Nanobody substitutions at a nucleotidyl transferase domain interface

The target was a polymerase nucleotidyl transferase domain-containing protein from Actinomycetes, possibly a single domain of it. Its site was a largely helical surface with a hydrophobic patch bordered by charged residues. Nothing was measured in the laboratory; all structures and effects were computed predictions.

Target sequence: MERDTRTPSDEMLERVLRAADYRPSLPLADFASQISALAAKRGIERVRVFGSIVRGEDHFDSDIDLLVSPRPHVDLLDLALFAEEVRVMTGFPVDVVADTSDAPRVIDAAREAVGL

Starting nanobody (VHH) sequence: QVQLVESGGGLVQAGGSLRLSCAASGFTSSLDFMAWYRQAPGKQRELVAAIFFTGFLVYADFVKGRFTISRGNAKNTVYLQMNSLSVEDTAVYYCATRDSDMTPGDPPYWGQGTQVTVSS

Structure prediction before any mutation:
């Protein structure tokens, strides 16, 4: 992971953003079409959102949780690249989960997930 | 045409070190990532490490801090420094990349591979 360098001005910005209730749902909404275009470039056919954003519970410290539908042959590295691209665009950590797994976490995510 | 050339493989005693190199040439666009995979006899090919165009690093869990991927000074060159090698690291190591122009779902470009053999 590329290391983030923090300065006093970065700490001030974080305090302002936290006080303003800046949170992942905001840039996610602003960049929804661009995120969909990135997904298509990475062989991802559908992007859904789950977790705190869907429940209206996201905060400055929250992650963006995405449930994706990858085409065949899309591998773990392609998904990680997509997650990194969304992180760079939105400024928030991104968790990308493929809907191709039977894991309980994936099943639970699919129950609440909504389209981007 | 596009080409990936690995080097640096060989025979090493357990506990030893090797440094693998990969140089990518013939690409007209930027590379999304450069990565190392390995395949041991009878096993599926598996990711070892990758570096994204952003500089973000990915390592497989079995690496456990023993290997380091880095960019070289030459364009589109990466290294894999492998320390504290064990017999379980014996495999053919492949360099792989995807440029920004590739069709989604196409397989990445692969090198020919370089053999790493760790003796006990």
């Amino acid at each position: 992971m590329e290391r983030d360098t923090r300065t006093p001005s970065d700490e001030m910005l974080e305090r302002v953003l936290r006080a303003a209730d800046y949170r992942p749902s905001l840039p996610l909404a602003d960049f929804a079409s661009q995120i969909s275009a990135l997904a298509a470039k990475r062989g991802i056919e559908r992007v859904r959102v789950f977790g705190s954003i869907v429940r209206g519970e996201d905060h400055f410290d929250s992650d963006i949780d995405l449930l994706v539908s990858p085409r065949p042959h899309v591998d773990l590295l392609d998904l990680a690249l997509f997650a990194e691209e969304v992180r760079v665009m939105t400024g928030f950590p991104v968790d990308v989960v493929a809907d191709t797994s039977d894991a309980p976490r994936v099943i639970d995510a699919a129950r609440e997930a909504v389209g981007l | 045409q596009v080409q990936l050339v690995e080097s640096g493989g060989g025979l090493v005693q357990a506990g030893g070190s090797l440094r693998l190199s990969c140089a990518a040439s013939g690409f007209t666009s930027s590379l999304d990532f450069m990565a190392w995979y390995r395949q041991a006899p009878g096993k599926q090919r598996e990711l070892v490490a990758a570096i994204f165009f952003t500089g973000f690093l990915v390592y497989a869990d079995f690496v456990k801090g023993r290997f380091t991927i880095s960019r070289g000074n030459a364009k589109n060159t990466v290294y894999l420094q492998m320390n504290s090698l064990s017999v379980e690291d014996t495999a053919v190591y492949y360099c792989a990349t995807r440029d920004s122009d590739m069709t989604p779902g196409d397989p990445p470009y692969w090198g020919q591979g370089t053999q790493v053999t760790v003796s006990s």

Residues were numbered sequentially along each chain, not by an antibody scheme. Initially, binder Phe33, Leu47, Ala50 and Phe52 gathered around target Leu77. CDR2 also covered target Ala80, Leu81, Glu84 and Glu85, while binder Asp32 and Arg98 formed salt bridges with target Arg42 and Asp78, respectively. Each design was made from and compared with the baseline, the best design up to that point.

The T54Y+G55Y design was predicted to bind worse than the starting baseline. In CDR2, Thr54 had hydrogen-bonded to target Glu84, while Gly55 had no consistent contact. The variant could not be placed reliably. Two bulky rings may have crowded the loop or cost it the hydrogen bond, but their effects were not separated.

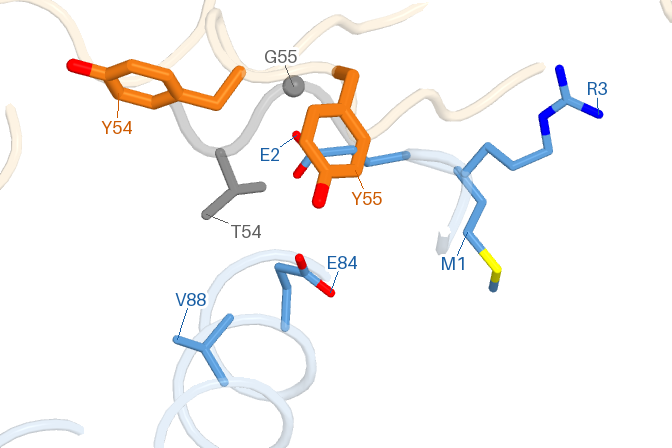
T54Y+G55Y laid onto the earlier pose near target Glu84 and Val88, with old side chains gray, new ones orange and target residues blue. Each close-up shows one of several predicted models, with close polar atoms joined by dashes; the description keeps to bonds found in a majority of the models.

With G105F in place, predicted binding stayed about level. Gly105 in CDR3 had only grazed target His73, whereas phenylalanine rested against target Arg71. The added contact brought no evident benefit, and glycine was retained.

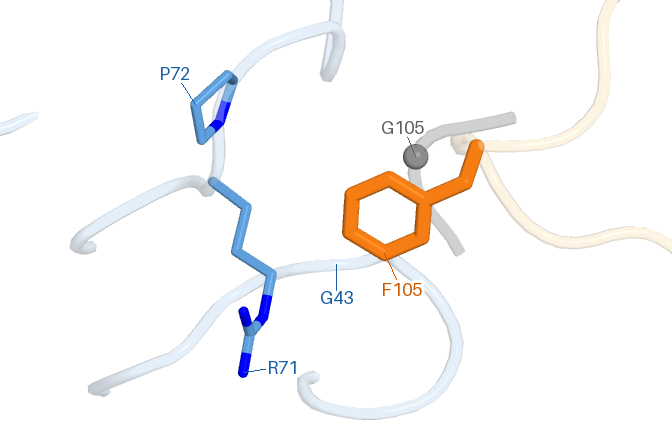
G105F beside target Gly43, Arg71 and Pro72.

F53V underperformed the baseline in the predictions. The CDR2 ring had lain against target Leu81 and Glu85, and with valine no dependable binding arrangement emerged. The shorter side chain probably could not span these helix residues.

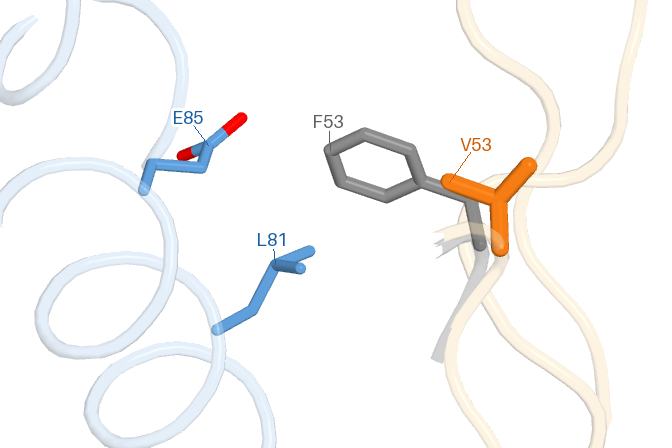
F53V laid onto the earlier pose near target Leu81 and Glu85.

The F52I design's predicted binding far exceeded that of the baseline. Isoleucine at this CDR2 position met the same target residues as phenylalanine: Leu77, Ala80, Leu81 and Glu84. However, the pose shifted, and binder Leu47 and Val58 gained contact with target Leu76. A smaller aliphatic side chain may have let the nanobody settle more fully over the hydrophobic patch. This design became the baseline.

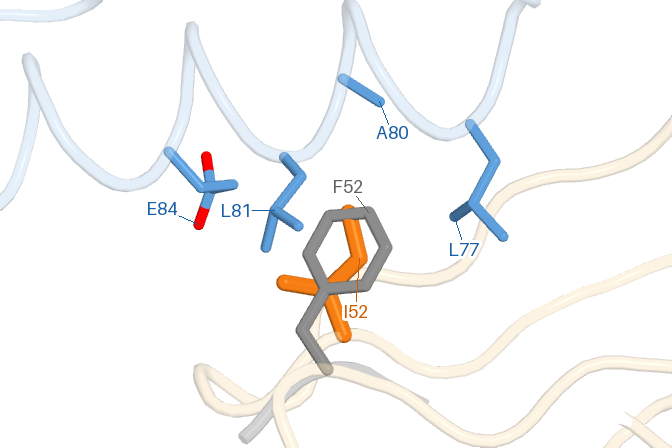
F52I among target Leu77, Ala80, Leu81 and Glu84.

The D32H design was predicted to bind about as well as the baseline. In CDR1, the salt bridge to target Arg42 gave way to hydrogen bonds with target Arg42 and Glu85. Histidine can both donate and accept hydrogen bonds, which may have offset the lost charge pair. Aspartate was kept.

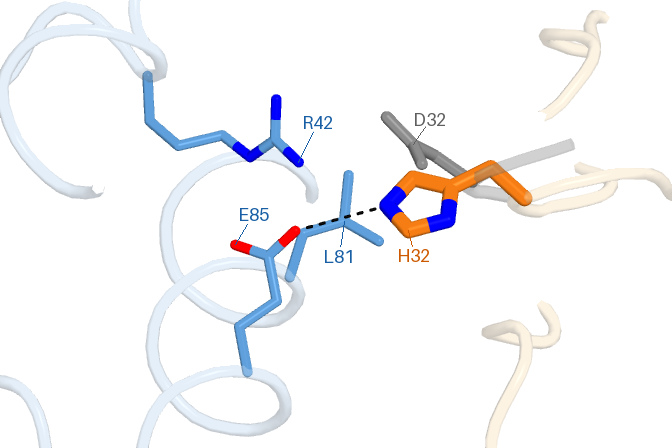
D32H beside target Arg42, Leu81 and Glu85.

With F33P in place, modelled binding fell. Proline preserved this CDR1 position's contacts with target Leu77 and Leu81, and binder Phe53 and Val58 newly reached target Glu84 and Ala80, respectively. However, binder Asp32 lost its salt bridge to target Arg42, and binder Ala50 left target Leu77. Proline's constrained backbone may have disturbed its surroundings.

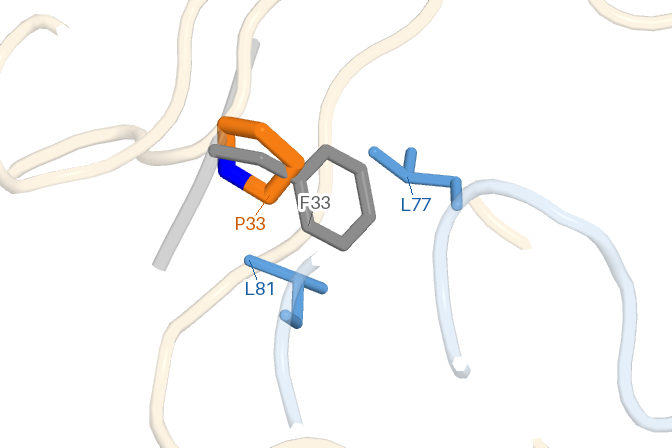
F33P beside target Leu77 and Leu81.

F53L ranked below the baseline in predicted binding. Unlike phenylalanine, leucine held no lasting contact with target Leu81 or Glu85. New contacts from binder Val58 to target Ala80 and binder Pro104 to target Arg42 did not compensate. Together with F53V, this suggested that the position needed the reach or flat face of a ring, beyond hydrophobicity alone.

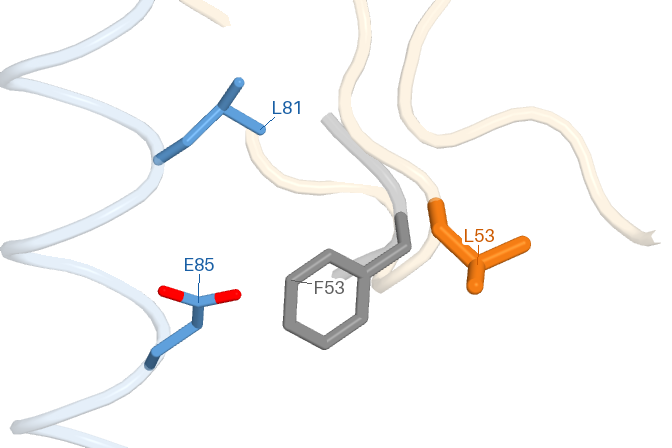
F53L near target Leu81 and Glu85.

The P104A design's computed binding surpassed that of the baseline. Pro104 in CDR3 had leaned on target Lys41, whereas alanine formed a backbone-to-backbone hydrogen bond with it and contacted target Arg42. Alanine has the amide hydrogen that proline lacks, which plausibly allowed this pairing. Binder Thr103 also met target Lys41, and binder Arg98 regained the salt bridge to target Asp78 seen at the start. P104A was carried forward with F52I.

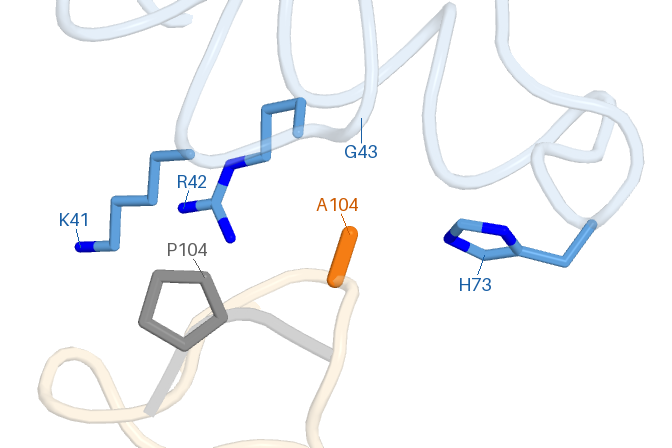
P104A near target Lys41, Arg42 and Gly43, with the old binder laid onto the new pose.

The I52Y design was predicted to bind far worse than this baseline. Binder Ile52 had sat among target Leu77, Ala80, Leu81 and Glu84, and the tyrosine variant found no convincing placement. Restoring a ring, now with a polar hydroxyl, probably overfilled a mostly hydrophobic space.

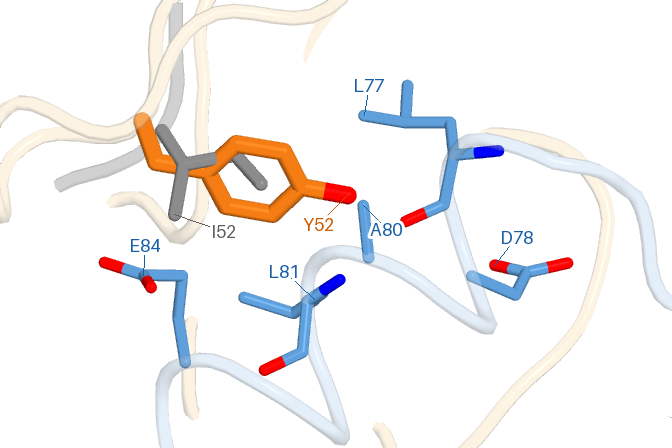
I52Y laid onto the earlier pose among target Leu77, Ala80, Leu81 and Glu84.

With F33S+I52Y in place, predicted binding fell sharply. Binder Phe33 and Ile52 had both contacted target Leu77, and the new complex could not be modelled with confidence. A small serine at position 33 did not rescue the tyrosine. Its own effect remained unclear, since I52Y alone had already caused a large drop.

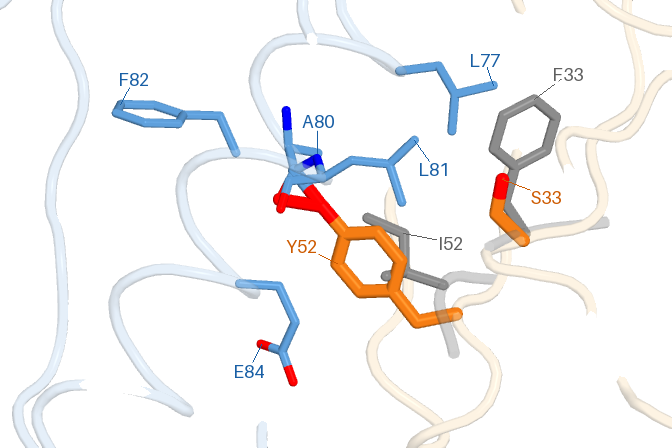
F33S+I52Y near target Leu77, Ala80, Leu81 and Glu84.

T103E underperformed the baseline in modelled binding. Thr103 in CDR3 had rested on target Lys41, but glutamate scarcely reached it despite their opposite charges. Binder Ala104 also lost its backbone hydrogen bond to that lysine, suggesting that loop fit mattered more here than charge complementarity.

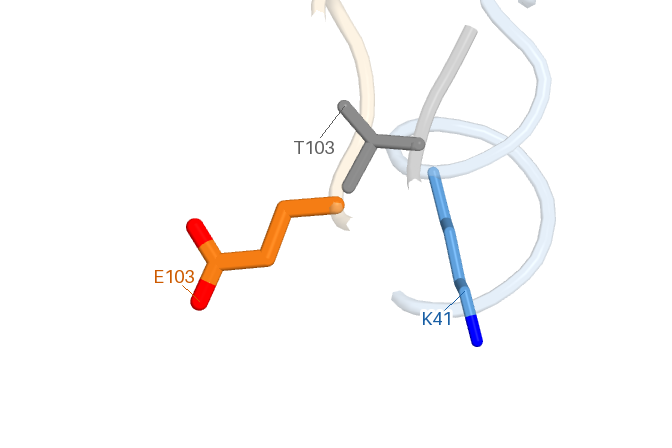
T103E near target Lys41.

The F56H design's predicted binding roughly paralleled that of the baseline. Both side chains at this CDR2 position lay against target Glu84, so a smaller, more polar ring appeared sufficient beside the acidic residue. Phenylalanine was retained.

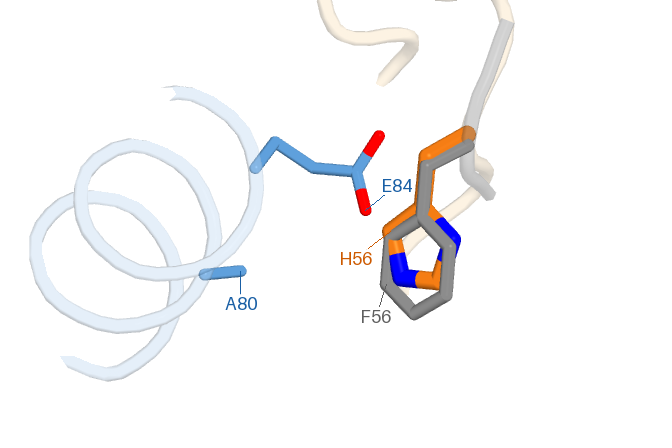
F56H beside target Ala80 and Glu84.

The I52L+L57Q design was predicted to bind about the same as the baseline. In CDR2, Leu52 kept contact with target Ala80, Leu81 and Glu84 but not Leu77, while position 57 had no consistent partner before or after. Binder Phe33 gained target Leu81, and binder Leu47 lost target Leu76. The pocket seemed to tolerate another aliphatic side chain of the same size, but neither substitution was kept.

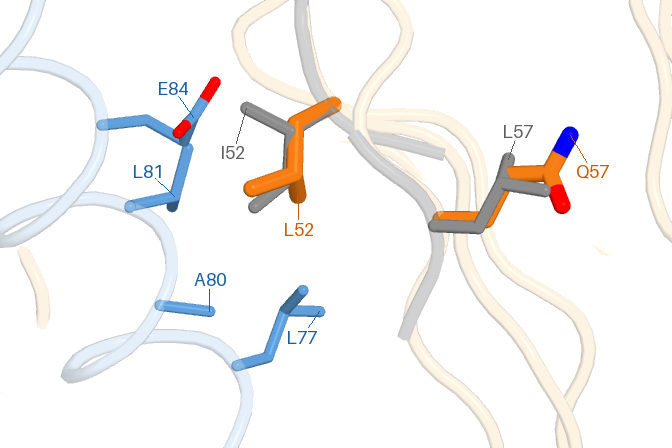
I52L+L57Q with target Leu77, Ala80, Leu81 and Glu84.

With A35P+R98Y in place, computed binding dropped steeply. Ala35 in CDR1 had only brushed target Leu77, and Arg98 in CDR3 had paired with target Asp78. The variant's position on the target was uncertain. Loss of the positive charge, backbone strain from proline, or both could have been responsible.

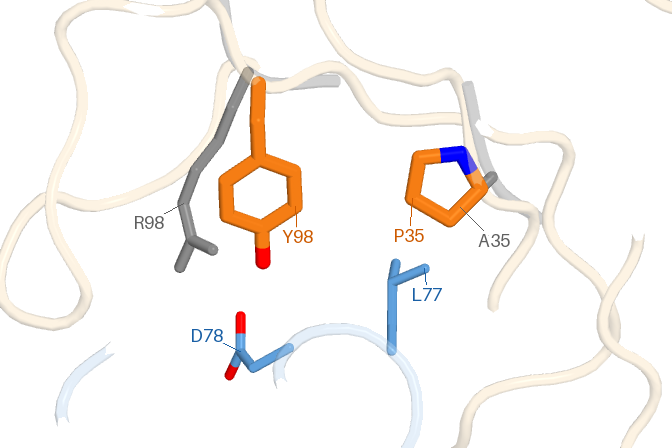
A35P+R98Y laid onto the earlier pose near target Leu77 and Asp78.

A35F ranked far below the baseline in the predictions. Although binder Ala35 had made only marginal contact with target Leu77, enlarging it left no reliable model of the complex. There was probably too little room for a ring.

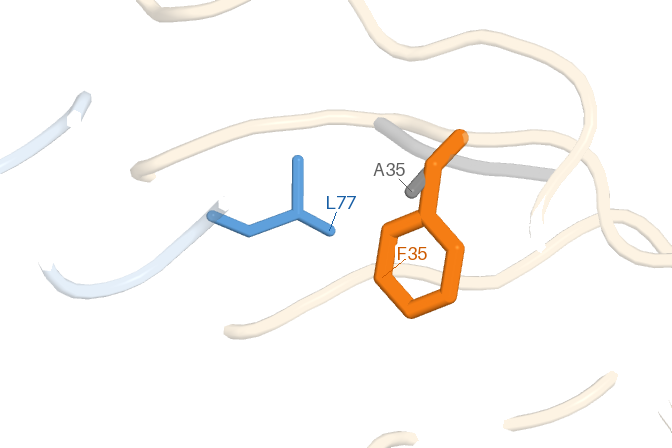
A35F near target Leu77.

The A104V+G105D design's predicted binding exceeded that of the baseline. In CDR3, Val104 kept the backbone hydrogen bond to target Lys41 and the contact with target Arg42, and also reached target Gly43. Where Gly105 had lacked a stable partner, Asp105 formed a salt bridge with target Arg71. Either the extra packing or the charge pair may have helped, as neither substitution was tested alone. Both were kept.

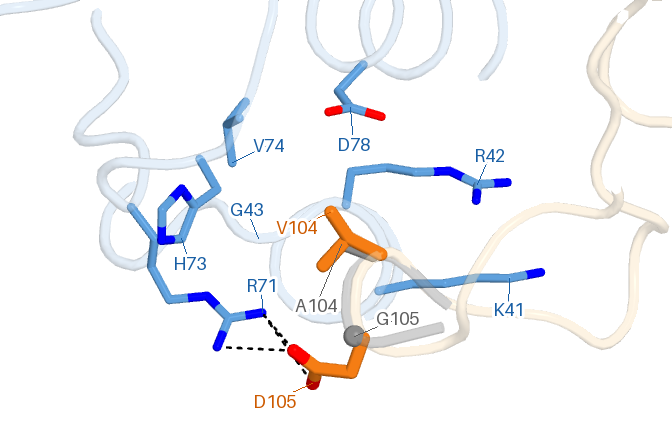
A104V+G105D beside target Lys41, Arg42, Gly43 and Arg71.

This design was the best overall. It differed from the start by F52I+P104V+G105D and was predicted to bind far better, with a confidently modelled interface.

Final nanobody sequence: QVQLVESGGGLVQAGGSLRLSCAASGFTSSLDFMAWYRQAPGKQRELVAAIIFTGFLVYADFVKGRFTISRGNAKNTVYLQMNSLSVEDTAVYYCATRDSDMTVDDPPYWGQGTQVTVSS

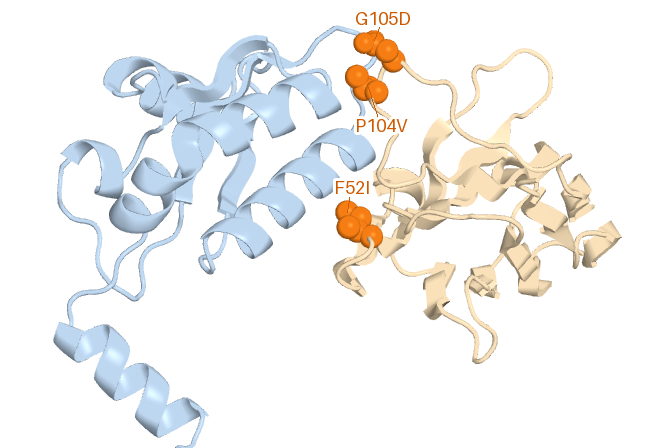
The whole final complex, with the target pale blue, the binder pale orange and side chains that differ from the start as orange spheres.

Overall, the predictions favored a hydrophobic binder surface over target Leu76, Leu77, Ala80 and Leu81, supplied by binder Phe33, Leu47, Ala50, Ile52, Phe53 and Val58. They preferred a medium-sized aliphatic side chain at binder position 52, an aromatic ring at 53 and the small alanine at 35.

Around that core, the favored design offered polar partners. Binder Asp32, Arg98 and Asp105 paired with target Arg42, Asp78 and Arg71, respectively, and binder Tyr37 and Thr54 hydrogen-bonded to target Asp75 and Glu84. Binder position 104 did best with a compact residue whose backbone could pair with that of target Lys41, while positions 32 and 56 tolerated histidine. In the binder, the predictions argued against aromatic rings at 35 or 52, smaller aliphatic residues at 53, proline at 33 or 104, glutamate at 103, paired tyrosines at 54 and 55, and the A35P+R98Y combination.